Engineer: The target is a methyltransferase from Bacillales, possibly a single domain of it: MLADNGIFIFDTRFPSKEELIQPSTEEYWTSVSDEKGRKCDLYTEMTYDSIQQIQHYITTRRFYEDDMQVEELKTTIDLRYTYPQELERLLVVNGFELLHIYNDWEGNELGEDCYSMVVVCRKKK

The starting minibinder is: GSKIIELEFIFSPDEVESESALTNMLALAMAILEQLDDDGYDESLEEVMKIGKEKRKKSDPEPSPYYIIHAYVIFD

Predicted starting complex, target first:
Amino acid sequence: MLADNGIFIFDTRFPSKEELIQPSTEEYWTSVSDEKGRKCDLYTEMTYDSIQQIQHYITTRRFYEDDMQVEELKTTIDLRYTYPQELERLLVVNGFELLHIYNDWEGNELGEDCYSMVVVCRKKK
Amino acid sequence: GSKIIELEFIFSPDEVESESALTNMLALAMAILEQLDDDGYDESLEEVMKIGKEKRKKSDPEPSPYYIIHAYVIFD
Repeated sequence: MLADNGIFIFDTRFPSKEELIQPSTEEYWTSVSDEKGRKCDLYTEMTYDSIQQIQHYITTRRFYEDDMQVEELKTTIDLRYTYPQELERLLVVNGFELLHIYNDWEGNELGEDCYSMVVVCRKKK
Repeated sequence: GSKIIELEFIFSPDEVESESALTNMLALAMAILEQLDDDGYDESLEEVMKIGKEKRKKSDPEPSPYYIIHAYVIFD
């Protein structure tokens, strides 16, 4: 039998105002070493489809040997934002009751400049 | 008292279906909750917030092509 007082907590993306309106230009993200020890520079670019609520990310990995680019790989991911009211409906449909949404794991309140949500819910009685 | 089950939902940039990810996570969480005894939770929420904070703090400075949702189920 299900625990009536059990709690489920998770974090997920929140679309900050700045992120949604920024230009869709390629930006350097970070550098790592690949499995062969080559330098790999990672770049991201993103566009937001506000009608579908989908952020389209393109990640470009550029590999170098002796300061010469020797390989380039592009991958994509589409991430749909789920806004708080939509999220609450999703919780209810799946048998949960929303208790609170925080901005972060420090318990700050959600605001338009936030980048994440920490969602606290329980099984609906 | 309380018990905490720690979960991570890991999404590859190349593999994530945007529309169903949260729904699948919620279905799994409900299945886990249905396996457990009915217990209280009040003492553990503050502890879980601390755990989540440390997990995010630890992961922020490292480059990762994966998208991760940190999740917790709390019981007494």

Analyst: All structures and binding outcomes here are predictions from a modelled interface, not measurements.

Engineer: Binder E34, in the first helix, has no consistent contact with the target. How is binding affected by E34F?

Analyst: Negatively, by prediction, and no reliable complex emerges. An aromatic ring may suit the neighbourhood of target K123 less well than an acid, but there are no contacts to confirm that. The starting design stays the parent.

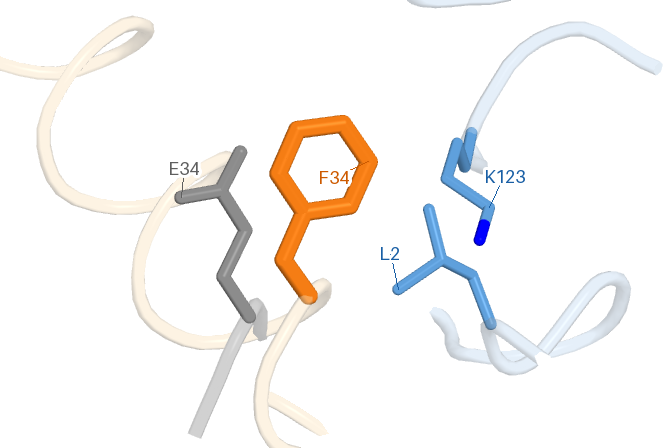
E34F near target L2 and K123, with the old side chain gray, the new one orange and target residues blue. Each close-up shows one of several predicted models, with close polar atoms joined by dashes; a bond that most other predictions lack is treated as absent in the text.

Engineer: Binder loop residue D37 grazes target A3, G52 in the second helix grazes target W105, and F75 in the second strand has no regular partner. Do D37I, G52T and F75Y together cost us binding?

Analyst: Yes, predicted binding falls sharply, and the binder's placement becomes uncertain. Each replacement adds bulk, which could cause crowding, but none can be singled out. We keep the parent.

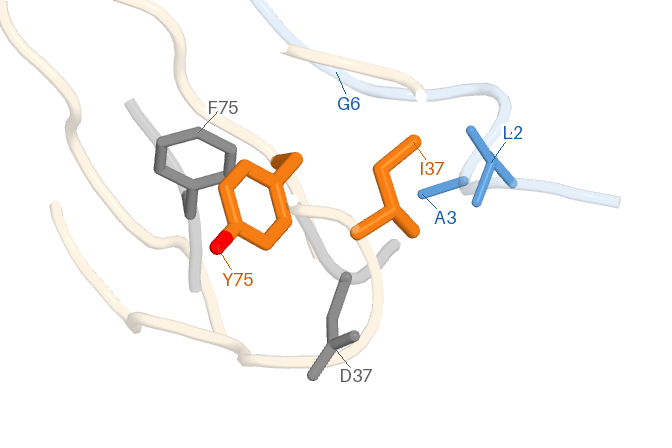
D37I and F75Y, with target L2, A3 and G6.

Engineer: In the binder's loops, D14 brushes target T76 and Y41 makes no lasting contact. Should D14T with Y41Q be considered a gain-of-binding candidate?

Analyst: No, it is predicted to be neutral, so the parent stays. Neither new residue engages the target, which probably explains it, although binder R56 does slip off target W105.

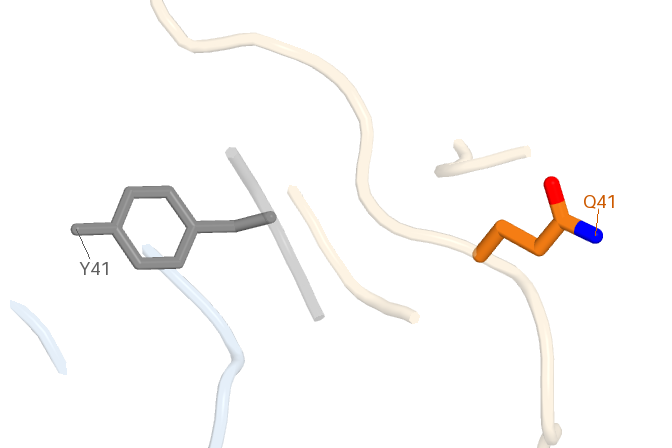
Y41Q, with the old binder overlaid on the new pose and no target residue near enough to draw.

Engineer: Binder L33, in the first helix, rests against target G6 and F96. How would you characterise the impact of L33I on the bound state?

Analyst: Its computed stability is essentially unaltered. I33 keeps both partners and reaches target K123, so either hydrophobic shape seems to fit. Binder E34 gains a salt bridge to K123, perhaps offset by binder E19 approaching the like-charged target E86 and binder R56 leaving target W105. The replacement isn't kept.

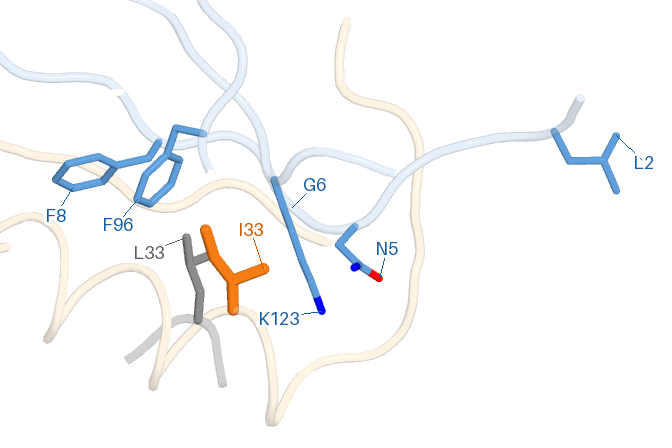
L33I among target L2, N5, G6, F8, F96 and K123.

Engineer: Binder Y72, in the second strand, pairs its backbone with target I9 and lies against target W105. What does Y72K do to binding?

Analyst: It weakens predicted binding. K72 keeps both contacts, and binder Y67 and H70 gain hydrogen bonds. However, binder L45 leaves target I9, and the salt bridges from binder K53 and R56 to target E106 and D11 disappear. Another positive charge may unsettle those basic residues. The parent stands.

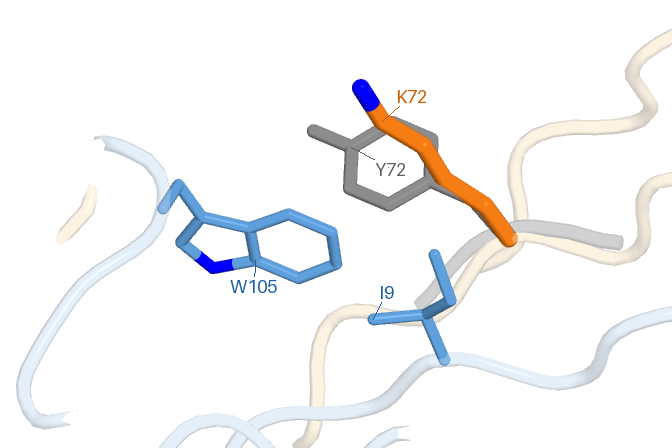
Y72K beside target I9 and W105.

Engineer: Binder E17, in the loop before the first helix, has no stable partner on the target. Is there a binding cost to E17L?

Analyst: No, it gains predicted binding and becomes the parent. L17 packs against target L79 and forms backbone hydrogen bonds with target D78 and R80, though binder L22 loses target T82. Leucine probably settles the loop against this strand, where glutamate could be repelled by D78. A side chain can thus help the backbone make bonds.

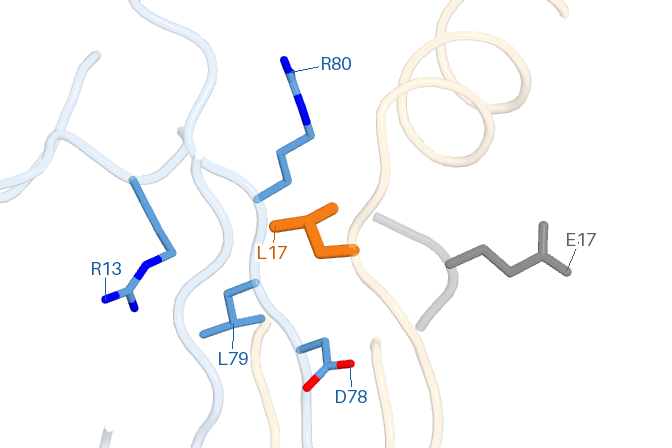
E17L with target R13, D78, L79 and R80, the old binder overlaid on the new pose.

Engineer: Binder L26, in the first helix, nestles among target F8, L90, L91, N94 and F96. Binder A71, in the second strand, meets target F8 and F10. Is L26F with A71N a gain-of-binding candidate?

Analyst: No, it loses predicted binding and is set aside. F26 keeps leucine's partners and adds target F10 and L87. N71 still meets both rings, but binder V73 loses target F8. The larger ring may crowd the pocket, or asparagine may be buried without hydrogen-bond partners. More contact need not mean a better fit.

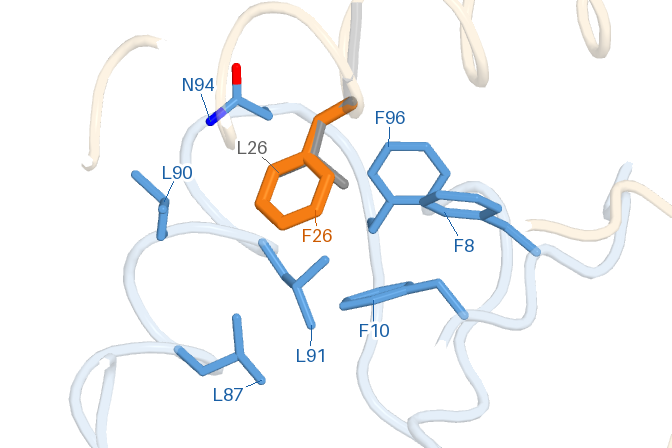
L26F among target F8, F10, L87, L90, L91, N94 and F96.

Engineer: In the binder's first helix, L28 has no persistent contact, while M30 lies on target G95, F96 and K123. Binder loop residue D39 touches target N5. How do L28K, M30A and D39E affect the bound state?

Analyst: The modelled complex is destabilised, so we keep the parent. K28 finds no partner, A30 loses target G95, and E39 only skims target N5. Binder L17 also loses its bond to target R80, and binder V16 leaves target D78. Reduced packing and a looser loop could both contribute.

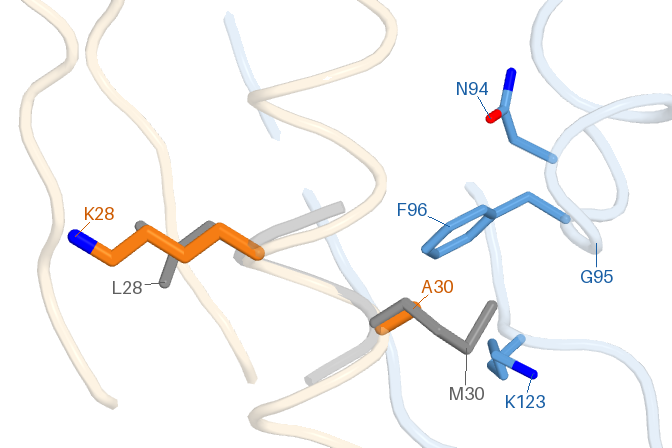
M30A and L28K, with target N94, G95, F96 and K123.

Engineer: Binder L7, in the first strand, grazes target F8, and M30 has the contacts just described. Binder Y67, in the second strand, lies against target R13 and L79 and hydrogen-bonds to R13's backbone. How does binding respond to L7A, M30L and Y67Q?

Analyst: Very negatively in the prediction, with no dependable placement. Losing tyrosine's ring, methionine's reach or leucine's support of the fold might each matter. The parent is unchanged.

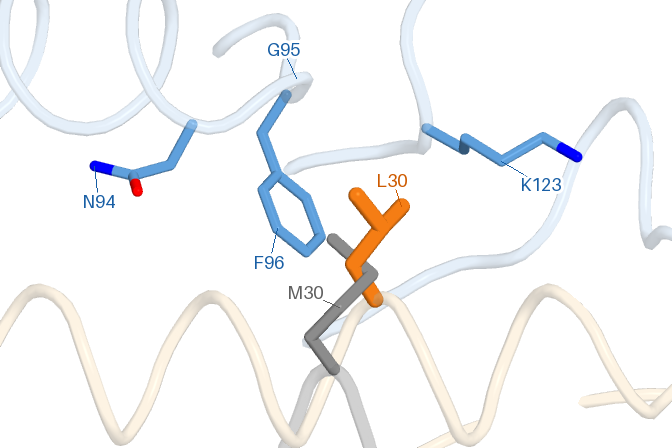
M30L near target N94, G95, F96 and K123.

Engineer: Binder loop residue P13 touches target T75. In the binder's first helix, L22 meets target L90 and A29 meets target F8. Do P13S, L22T and A29W cost us anything?

Analyst: Yes, a great deal of predicted binding, and the pose is unresolved. Tryptophan may not fit where alanine meets F8, while the other two replacements make nonpolar contacts more polar. Their effects can't be separated, and none is kept.

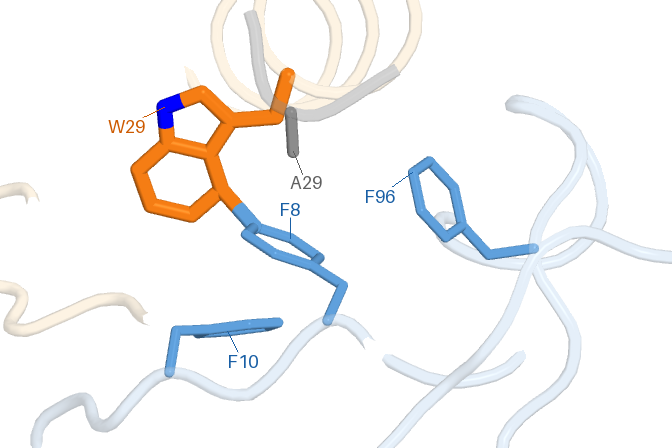
A29W with target F8, F10 and F96.

Engineer: In the current parent's first helix, L33 contacts target G6 and F96, while E34 only brushes target K123. Should L33I with E34D count as a gain-of-binding candidate?

Analyst: Yes, predicted binding improves, making this the parent. I33 keeps the same partners, D34 forms a salt bridge with target K123, and binder L22 regains target T82. L33I alone was neutral in an earlier parent, which hints that the shorter acid helps. But that candidate also had a bridge to K123, so the bridge may not be the whole explanation.

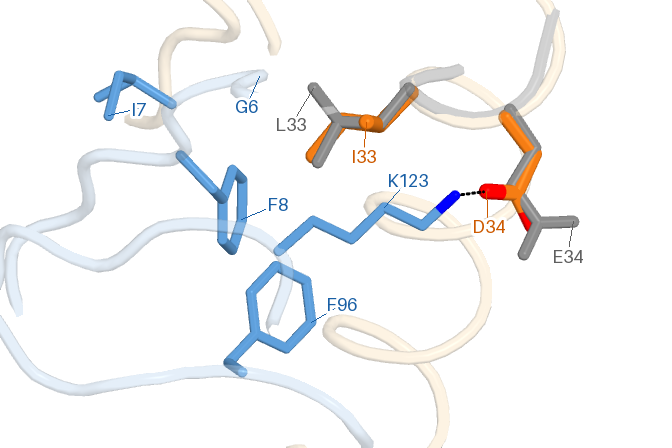
L33I and E34D, with target G6, I7, F8, F96 and K123.

Engineer: Binder F9, in the first strand, has no sustained target contact, and binder loop residue P65 sits against target T75. What is the impact of F9K and P65K on the bound state?

Analyst: It is predicted to be strongly destabilised, with no trustworthy pose. F9 may support the binder's own core, and proline may hold its loop in shape, but both explanations are tentative. We stay with the parent.

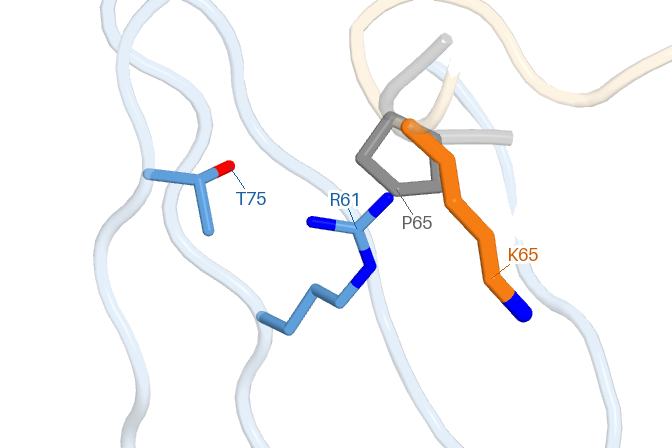
P65K near target R61 and T75.

Engineer: In the binder's loops, D14 now lacks a steady contact and D38 skims target D4 and N5. Binder L45, in the second helix, meets target I9 and V120. How is binding affected by D14N, D38S and L45I?

Analyst: Positively, by prediction, and this becomes the parent. N14 hydrogen-bonds to target T76, including backbone to backbone. S38 pairs its backbone with target G6, and I45 adds target I7 to its packing. Removing acids near target D78 and D4 may let the loops approach, although binder D42 now sits near D4 and binder H70 packs less against target D11. Any of the three replacements could contribute.

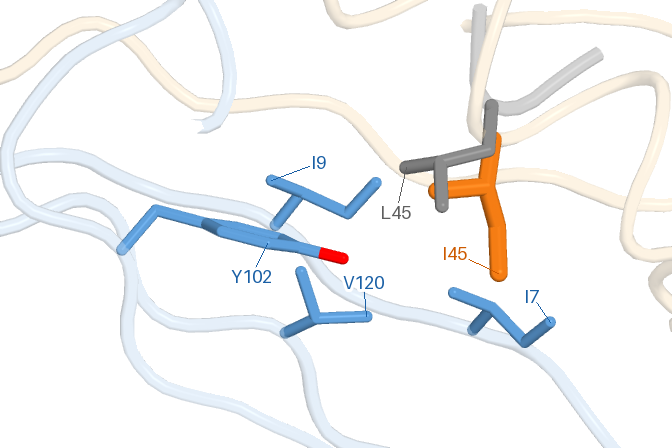
L45I among target I7, I9, Y102 and V120.

Engineer: Binder S59, in the second helix, makes no regular contact with the target. Does S59A cost any binding?

Analyst: No, predicted binding holds, and the parent stays. A59 has no partner either. Binder S38 loses its bond to target G6, while binder D42 moves away from the like-charged target D4, changes that may roughly cancel.

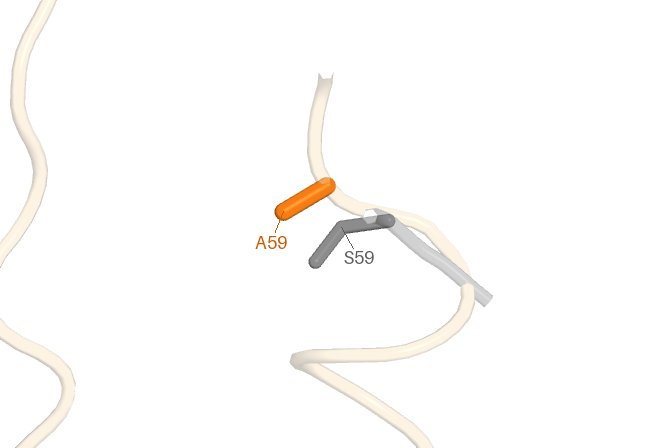
S59A, with no target residue close enough to show.

Engineer: Binder P13 still touches target T75, and binder L26 sits among target F8, L90, L91, N94 and F96. Would you call P13A with L26I a gain-of-binding candidate?

Analyst: No, predicted binding declines, so neither is kept. A13 retains target T75, but I26 loses target F8 and L90. Binder E19 and L22 also leave L90, and binder S38 loses its bond to target G6. Isoleucine branches closer to the backbone and may fill this pocket less well, though P13A could share the blame.

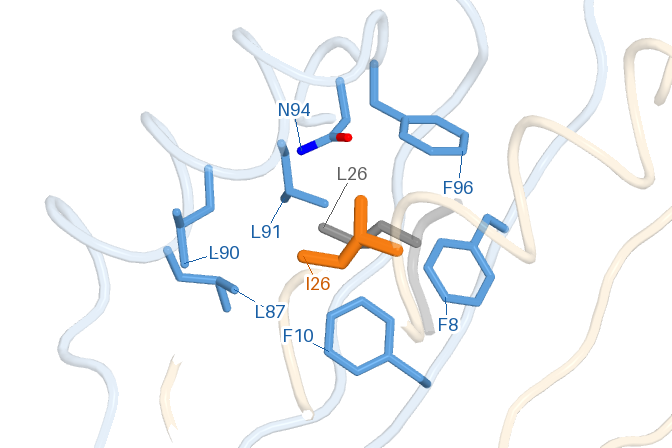
L26I among target F8, F10, L87, L90, L91, N94 and F96.

Engineer: Binder loop residue Y66 grazes target I77. In the binder's second strand, H70 hydrogen-bonds with target D11, and V73 rests on target F8. How does the bound state fare with Y66S, H70F and V73A?

Analyst: It is greatly destabilised in the model. S66 has no steady contact, F70 keeps the backbone pairing with target D11 but loses a further hydrogen bond to it, and A73 only brushes target I7 and F8. Binder P13 and S38 lose their contacts too. The combined loss of packing and polar bonds is a plausible cause. The parent remains.

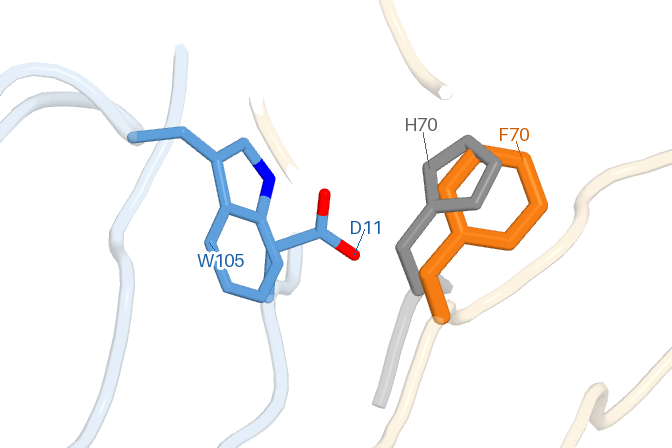
H70F beside target D11 and W105.

Engineer: Binder M25 in the first helix and A71 in the second strand both touch target F8 and F10. What do M25F and A71T do to binding?

Analyst: They reduce predicted binding severely, leaving no credible pose, and aren't kept. Both add bulk against the same two rings, so crowding seems likely. That would fit the candidate containing A71N, though position 71 never changes alone.

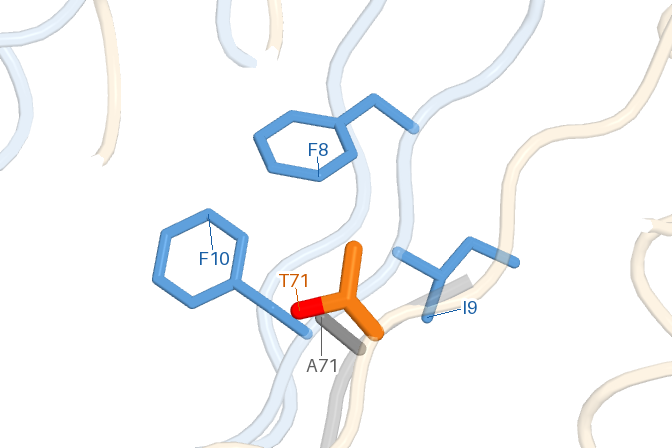
A71T near target F8, I9 and F10.

Engineer: Which design comes out best overall?

Analyst: The one carrying D14N, E17L, L33I, E34D, D38S and L45I. It has a confidently modelled interface and far better predicted binding than the start: GSKIIELEFIFSPNEVLSESALTNMLALAMAIIDQLDSDGYDESIEEVMKIGKEKRKKSDPEPSPYYIIHAYVIFD

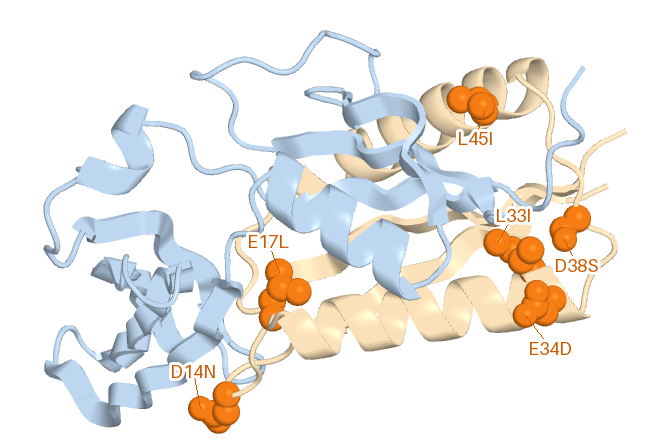
The final complex, with the target pale blue, the binder pale orange and side chains that differ from the start as orange spheres.

Engineer: What does this target want from a binder?

Analyst: The predictions favor backbone pairing along two target strands: binder H70, Y72 and I74 with target D11, I9 and I7, and binder N14, E15 and L17 with target T76, D78 and R80. Leucine at binder position 17 has the clearest support as a single improvement.

They also favor closely fitted nonpolar side chains over target F8, F10, L90 and F96: binder L22, M25, L26, M30, I33 and V73, with small alanines at 29 and 71. Binder I45, V48 and M49 cover the patch around target I9 and W105, and tyrosines at 67 and 72 lie against target R13 and W105. At the edges, binder D34, K53 and R56 complement target K123, E106 and D11, while uncharged residues at 14 and 38 appear suitable.

The predictions argue against phenylalanine at binder position 34 and lysine at 72. With less certainty, since those replacements come in groups, they discourage added bulk against target F8 and F10, reshaping binder L26, trimming binder M30 or V73, and charging a possible core residue such as binder F9.